# Side-chain changes in a minibinder against dihydrofolate reductase

A binder for this site on dihydrofolate reductase must cover nonpolar side chains scattered among charged ones, many of them on loops. Leucine, isoleucine and proline offer surface to bury, but the arginines, lysines and glutamate around them need water or a polar partner. No binder described here has been made or assayed, and all structures and effects on binding are predictions.

Target sequence: MSQPVTYTGVVAMAPGRGIGYRGVLPWRLPDDLKTFKRITTGHPVLMGRKTYESIGRPLPGRQNIVLTRDPAWTAEGVQVIHSVEELERLELINPEVMVIGGAEIFSLMMPFMSRMWVSKVKGEYPADTFLPPFEDKLGHASLKERFEGFDLYLYE

Starting binder, 68 residues: QPEINETAEEVLEIGERLAREYERAGKADYARELREFAKSEELKEIRKKFPHVSAESVLFNYVRFGLN

This is the structural model for those sequences.
């Protein structure tokens, strides 16, 4: 009997849920570096094609899964899926799947989220890409760590 | 999608700018790694593979996603 798959979002956002501007992050948060790697290592990571292409290689120590509509898209070291149902048929290295973006993937996966790690960026930034509202589903927020440019919360 | 034609000099300048931000935050080892990545053959291969993605995005994500 396999363990149930769970979905945990990992995202940094500015006030108003901004997560991008003109295809890039509008902020520079040098102190955010250890948070993402620490949280996601040893897990499947689920991302969209554009997010993968902005990274350019598989994330080491993680099972890289890309969800895309393009049936021909492939990349070395990546498991490609075309629907959420395909993900649940994969052999996962950990039943907790880390959802890392972009905005379209967060929107698609939000109904399935049981937790979200949110780096709340301090200050105001331009944004044209937003995280969907999540507090109705994940109403309990716990402050986990403070940094100079952001604070790390867990929503559940 | 339009290709982004950054010169090697422009890529190094972007990497240096980002590295200085990490130095100011007390992250000298990340700054060193980012400078080395900006010069790397790996970055050149990624830019060939995904020519529509800016070097700034790839350089920033190298450190952000813990690729080192």
């Amino acid at each position: 009997m396999s363990q149930p798959v769970t979905y945990t979002g990992v995202v940094a956002m500015a006030p108003g849920r901004g997560i991008g501007y003109r295809g890039v992050l509008p902020w520079r948060l040098p102190d955010d570096l250890k948070t993402f790697k620490r949280i996601t290592t040893g897990h499947p990571v689920l991302m969209g094609r554009k997010t993968y292409e902005s990274i350019g290689r598989p994330l080491p120590g993680r099972q890289n899964i890309v969800l895309t509509r393009d049936p021909a898209w492939t990349a070395e070291g990546v498991q490609v899926i075309h629907s959420v149902e395909e993900l649940e048929r994969l052999e996962l290295i950990n039943p907790e799947v880390m959802v890392i973006g972009g905005a379209e993937i967060f929107s698609l996966m939000m109904p399935f989220m049981s937790r979200m790690w949110v780096s709340k960026v301090k200050g105001e930034y331009p944004a044209d890409t937003f995280l969907p509202p999540f507090e109705d589903k994940l109403g309990h927020a716990s402050l986990k760590e403070r940094f100079e440019g952001f604070d790390l919360y867990l929503y559940e | 999608q339009p290709e982004i034609n950054e010169t090697a000099e422009e890529v190094l300048e972007i990497g240096e700018r980002l590295a200085r931000e990490y130095e100011r935050a007390g992250k000298a080892d990340y700054a060193r790694e980012l400078r080395e990545f900006a010069k790397s053959e790996e970055l050149k291969e990624i830019r060939k593979k995904f020519p529509h993605v800016s070097a700034e995005s790839v350089l920033f994500n190298y450190v952000r996603f813990g690729l080192n």

Each round mutates the parent, the best design so far, and the variant replaces it only by ranking higher. Mutated positions always belong to the binder.

Round 1. S57V, in helix 4, ranks lower than the parent. The serine grazes target G23, V24 and S54, and the variant cannot be placed reliably on the target. A branched, nonpolar side chain may fit poorly in this parent, though such light contacts leave the cause open.

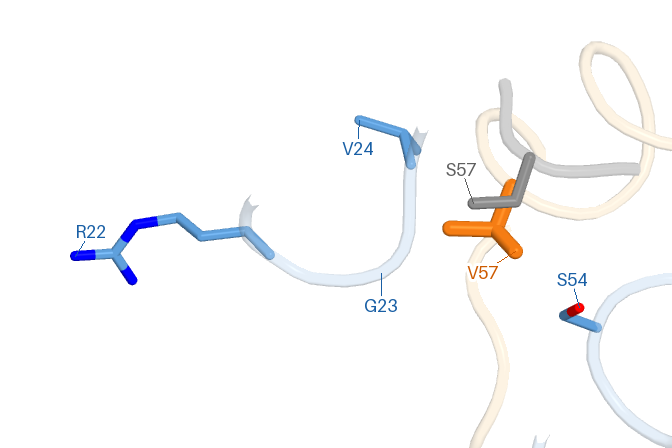
S57V beside target R22, G23, V24 and S54, with the old side chain gray, the new one orange and target residues blue. The close-ups each come from a single predicted structure, whose polar contacts are dashed; the text counts only contacts that most of the models share.

Round 2. V53Q, in the loop before helix 4, is disfavored by the calculation. The valine rests against target E53 and S54. The variant has no dependable binding mode, perhaps because a longer, polar glutamine cannot reproduce that compact fit.

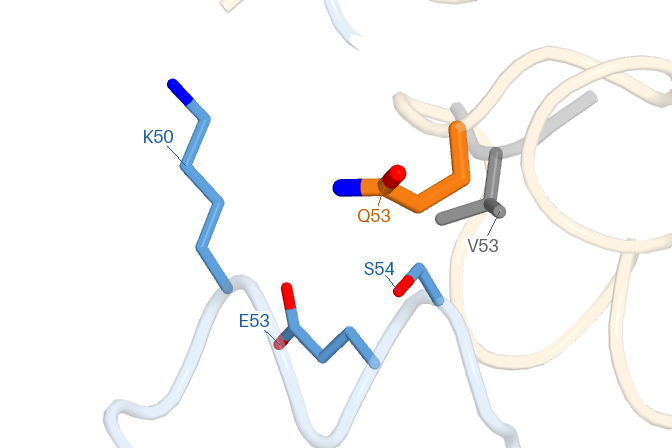
V53Q with target K50, E53 and S54.

Round 3. With K49R in helix 3, the design ranks lower. The lysine only brushes target G56, and arginine keeps its charge, yet the modelled complex becomes uncertain. The contacts do not explain the loss.

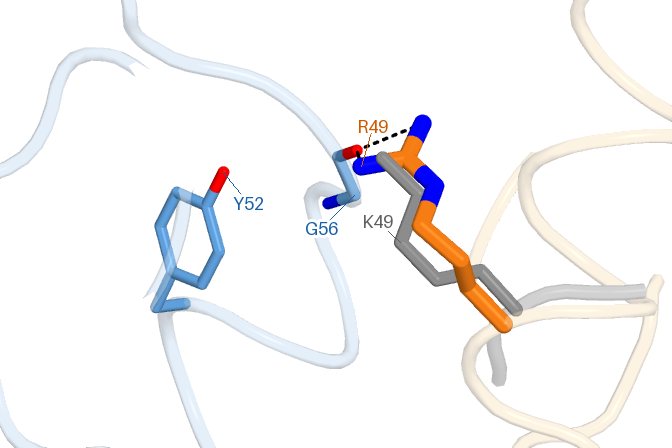
K49R near target Y52 and G56.

Round 4. R64L, in helix 4, is disfavored. The arginine lies against target L25, seemingly a suitable neighbor for leucine, but the variant's placement is unresolved. Arginine's reach or charged tip may matter here.

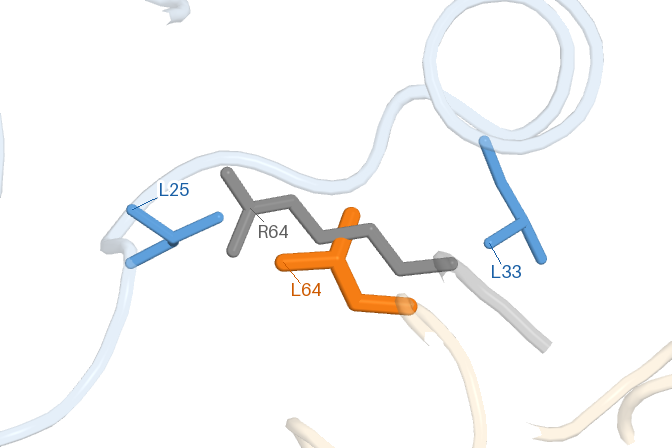
R64L with target L25 and L33.

Round 5. E21D shortens an acidic side chain in helix 1 and ranks lower. The glutamate lies along target R28 and forms a salt bridge with it. Aspartate may fall short of that partner, although no trustworthy structure emerges to show this.

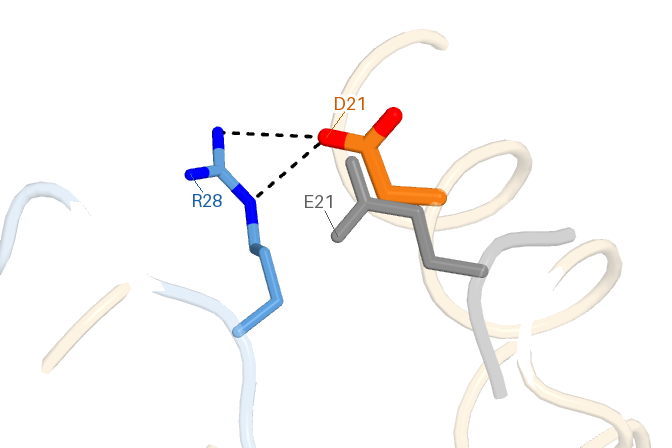
E21D beside target R28.

Round 6. Together, A25E in helix 1 and K49Q in helix 3 are disfavored. In the parent, the alanine touches target P30 and the lysine skims target G56. The variant docks uncertainly. A carboxylate beside a proline ring could be costly, but neither mutation is tested alone.

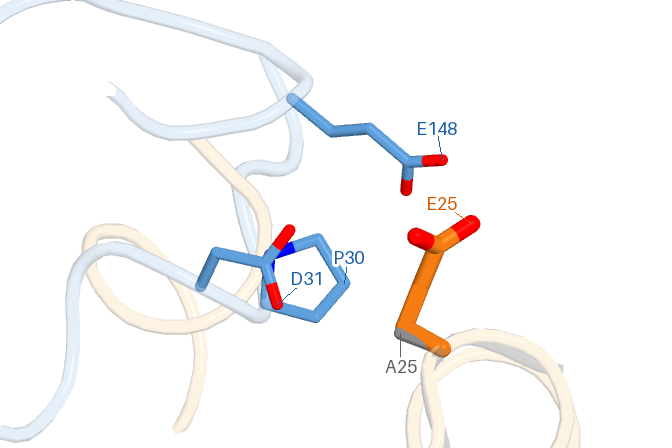
A25E superimposed on the parent's pose, with target P30, D31 and E148.

Round 7. The pair E42D, in helix 3, and F65Y, in helix 4, ranks lower. The glutamate forms a salt bridge with target R57, while the phenylalanine nestles among target F36, I55 and L59. Shortening the acid or burying a hydroxyl could each do harm, and the variant yields no reliable complex to distinguish them.

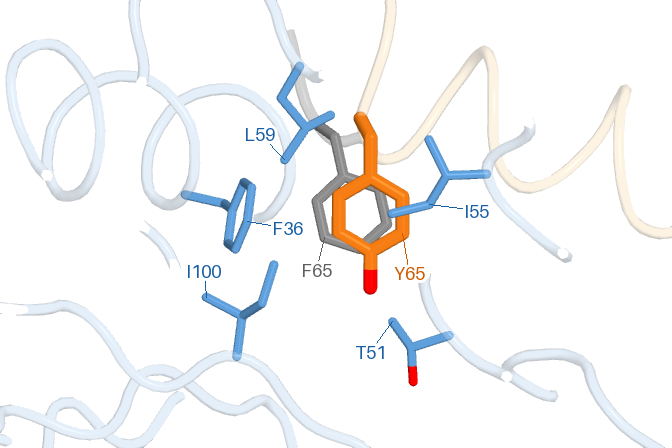
F65Y among target F36, T51, I55, L59 and I100.

Round 8. E21R reverses a charge in helix 1, and the calculation disfavors it. The salt-bridge partner of target R28 becomes another cation, and the binder's position is left in doubt. Taken with E21D, this suggests that both the charge and the length of glutamate count.

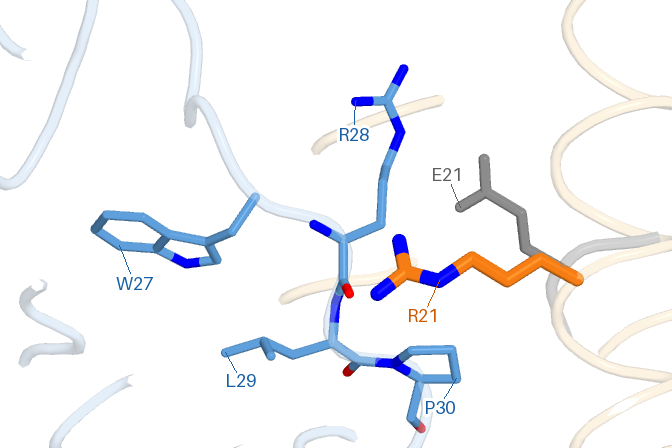
E21R superimposed on the parent's pose, with target W27, R28, L29 and P30.

Round 9. N61V, in helix 4, ranks lower. The asparagine hydrogen-bonds to both the side chain and the backbone of target S54 and touches target I55. Valine's side chain can make neither bond, which probably explains why no convincing complex is predicted.

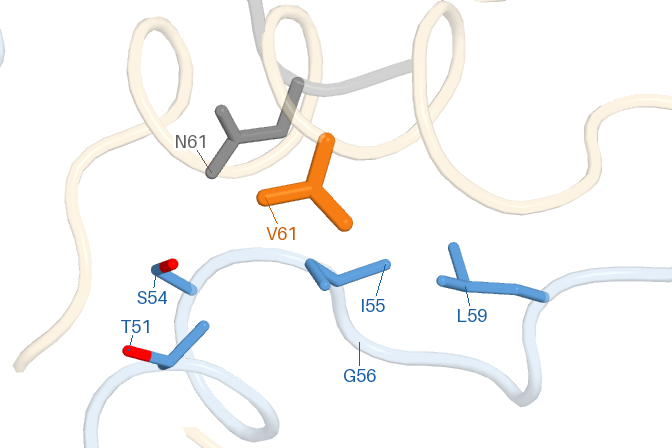
N61V superimposed on the parent's pose, with target T51, S54, I55, G56 and L59.

Round 10. A25L, in helix 1, ranks about level with the parent. Leucine keeps alanine's contact with target P30 and also reaches target R28. Elsewhere, binder Y22 meets target R28 and binder R64 meets target L33. The added packing brings no clear predicted benefit, so the starting design remains the parent.

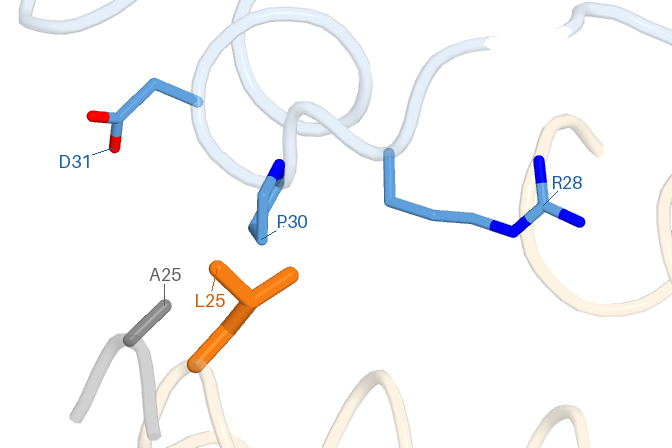
A25L with target R28, P30 and D31.

Round 11. H52K, in the loop before helix 4, is disfavored. The histidine hydrogen-bonds to target E53. Lysine could in principle pair with that acid, but the variant finds no well-defined placement, so the ring's geometry may matter more than a positive charge.

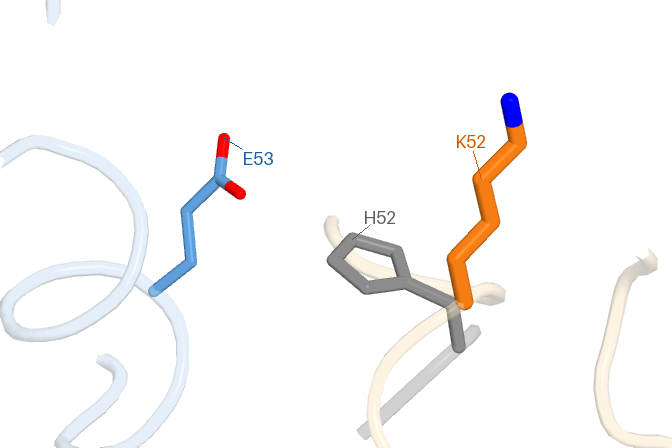
H52K beside target E53.

Round 12. F50R, in the same loop, lowers the ranking. The phenylalanine covers target Y52, E53 and G56. The variant's contacts cannot be assigned with confidence, but a flexible cation is plausibly a poor substitute for that broad aromatic face.

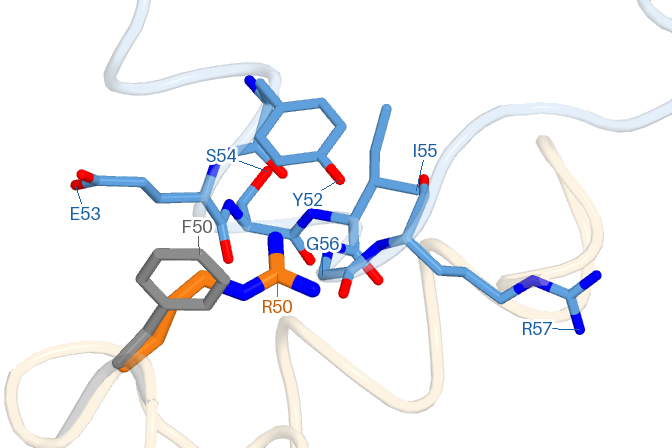
F50R superimposed on the parent's pose, with target Y52 through R57.

Round 13. L18M and Y22V, both in helix 1, rank lower as a pair. The leucine leans on target R28 and the tyrosine on target P30, whereas the variant's arrangement is uncertain. Losing the large ring may remove support, but the methionine could also be responsible.

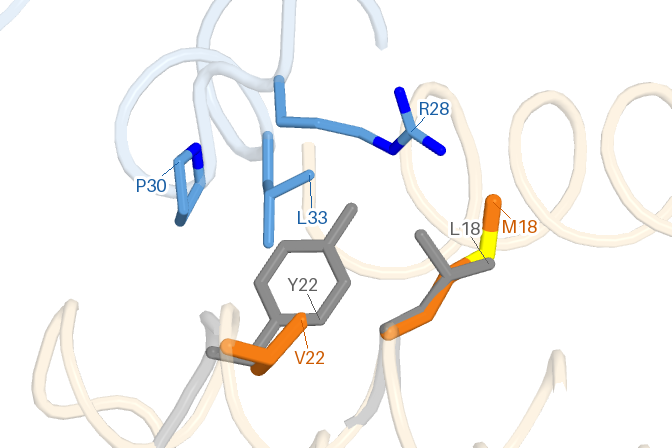
L18M and Y22V superimposed on the parent's pose, with target R28, P30 and L33.

Round 14. G66I, at the end of helix 4, ranks far higher and becomes the parent. Glycine offers a backbone hydrogen bond to target R62, whereas isoleucine presses against target I55 and R57. Burying nonpolar surface there is a likely source of the gain. The wider interface also shifts: binder Y22 moves from target P30 to R28, and binder Y30 and V63 leave target L33. That leucine now touches binder R64, and its backbone hydrogen-bonds to binder N68.

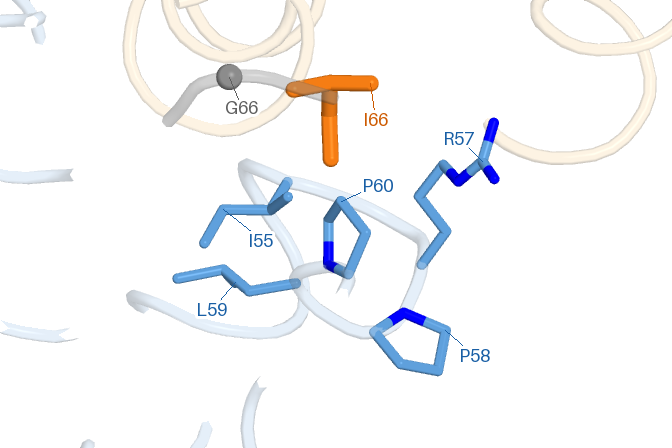
G66I with target I55, R57, P58, L59 and P60, the earlier binder superimposed on the variant's pose.

Round 15. K27M, in the loop after helix 1, combined with S57V in helix 4, is favored, and both are carried forward. The lysine touches target P30 but sits near the like charge of target K34. Methionine removes that charge and contacts target R28 and P30. Valine trades this parent's serine hydrogen bond to the backbone of target G23 for packing against target G23 and S54. Binder A25, Y30 and H52 also gain packing against target R28, L33 and E53, respectively. Since S57V alone ranks lower in round 1, either the methionine outweighs it or the altered background suits valine better.

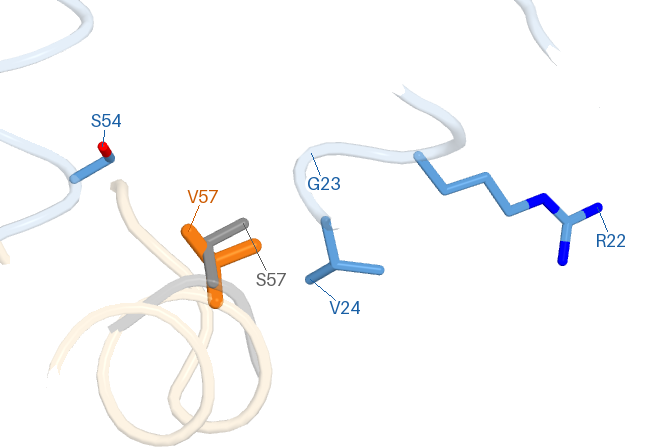
S57V with target R22, G23, V24 and S54.

Round 16. I66H, at the end of helix 4, ranks far lower. Histidine keeps the contact with target R57 but exchanges target I55 for P60. Binder A25 and H52 lose their recently added packing, while binder E42 gains some against target R57. A flat, polar ring seems unable to replace an aliphatic side chain against target I55, and isoleucine stays.

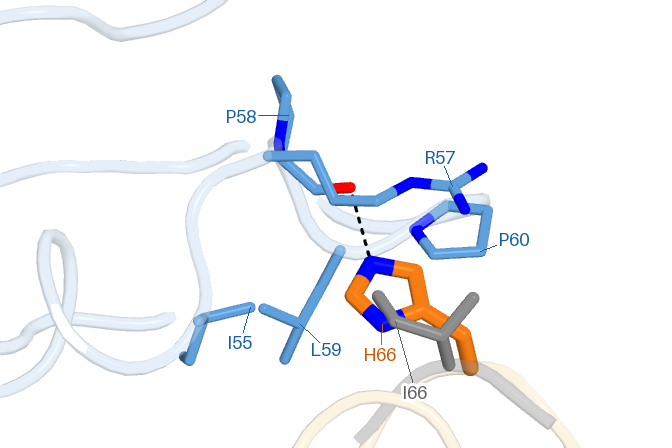
I66H with target I55, R57, P58, L59 and P60.

Round 17. R64M, in helix 4, is strongly disfavored. Methionine touches target L25 and L33 just as arginine does, so the local contacts do not explain the drop, although binder A25 and H52 again lose packing. With R64L also ranking lower, a purely nonpolar side chain appears insufficient here.

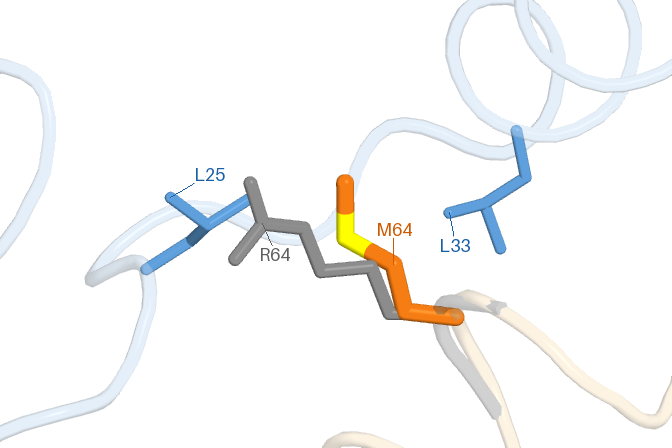
R64M with target L25 and L33.

Round 18. F60R, in helix 4, ranks higher and is kept. Phenylalanine contacts target V24, L25 and R28, whereas arginine packs only against V24 and brings its charge close to target R28. Binder E21 gains packing against target R28, binder V57 reaches target V24, and binder N68 recovers a hydrogen bond to the backbone of target L33. Binder Y30, H52 and V53 each lose some packing. The local chemistry does not account for the improvement, which may arise from these wider adjustments.

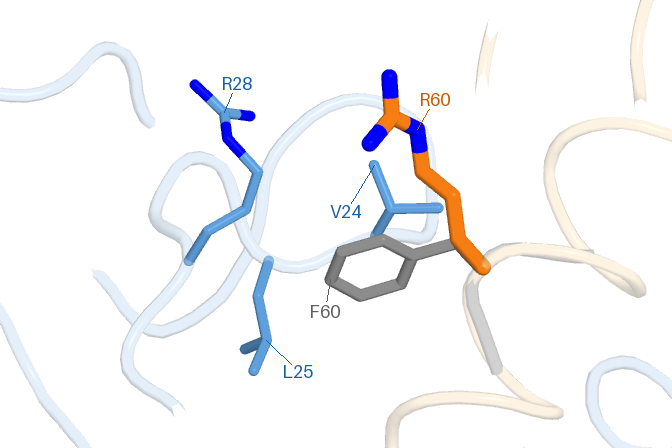
F60R with target V24, L25 and R28.

The best design carries K27M, S57V, F60R and G66I. It ranks far higher than the start, and its interface is predicted with confidence.

Final sequence: QPEINETAEEVLEIGERLAREYERAGMADYARELREFAKSEELKEIRKKFPHVSAEVVLRNYVRFILN

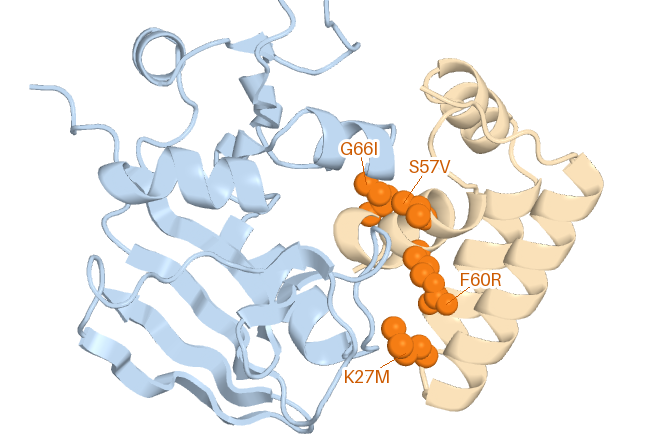
The final complex, with the target pale blue, the binder pale orange and side chains that differ from the start as orange spheres.

The predictions favor a binder whose helix 4 ends in nonpolar side chains, with F65 against target F36, I55 and L59, and I66 against target I55 and R57. In the preceding loop, they favor aromatic F50 over target Y52, E53 and G56, and compact V53 beside target E53. Polar partners appear to need the right length and shape: binder E21 for target R28, binder H52 for target E53 and binder N61 for target S54. Arginine is preferred at binder positions 60 and 64, for reasons the contacts leave unclear, and binder M27 and V57 are supported only as a pair.

On the binder, the calculations argue against glycine or histidine at 66, leucine or methionine at 64, a shorter acid or a cation at 21, and valine at 61. They also disfavor long, flexible polar side chains at 50, 52 and 53, even where a positive charge might seem to complement target E53.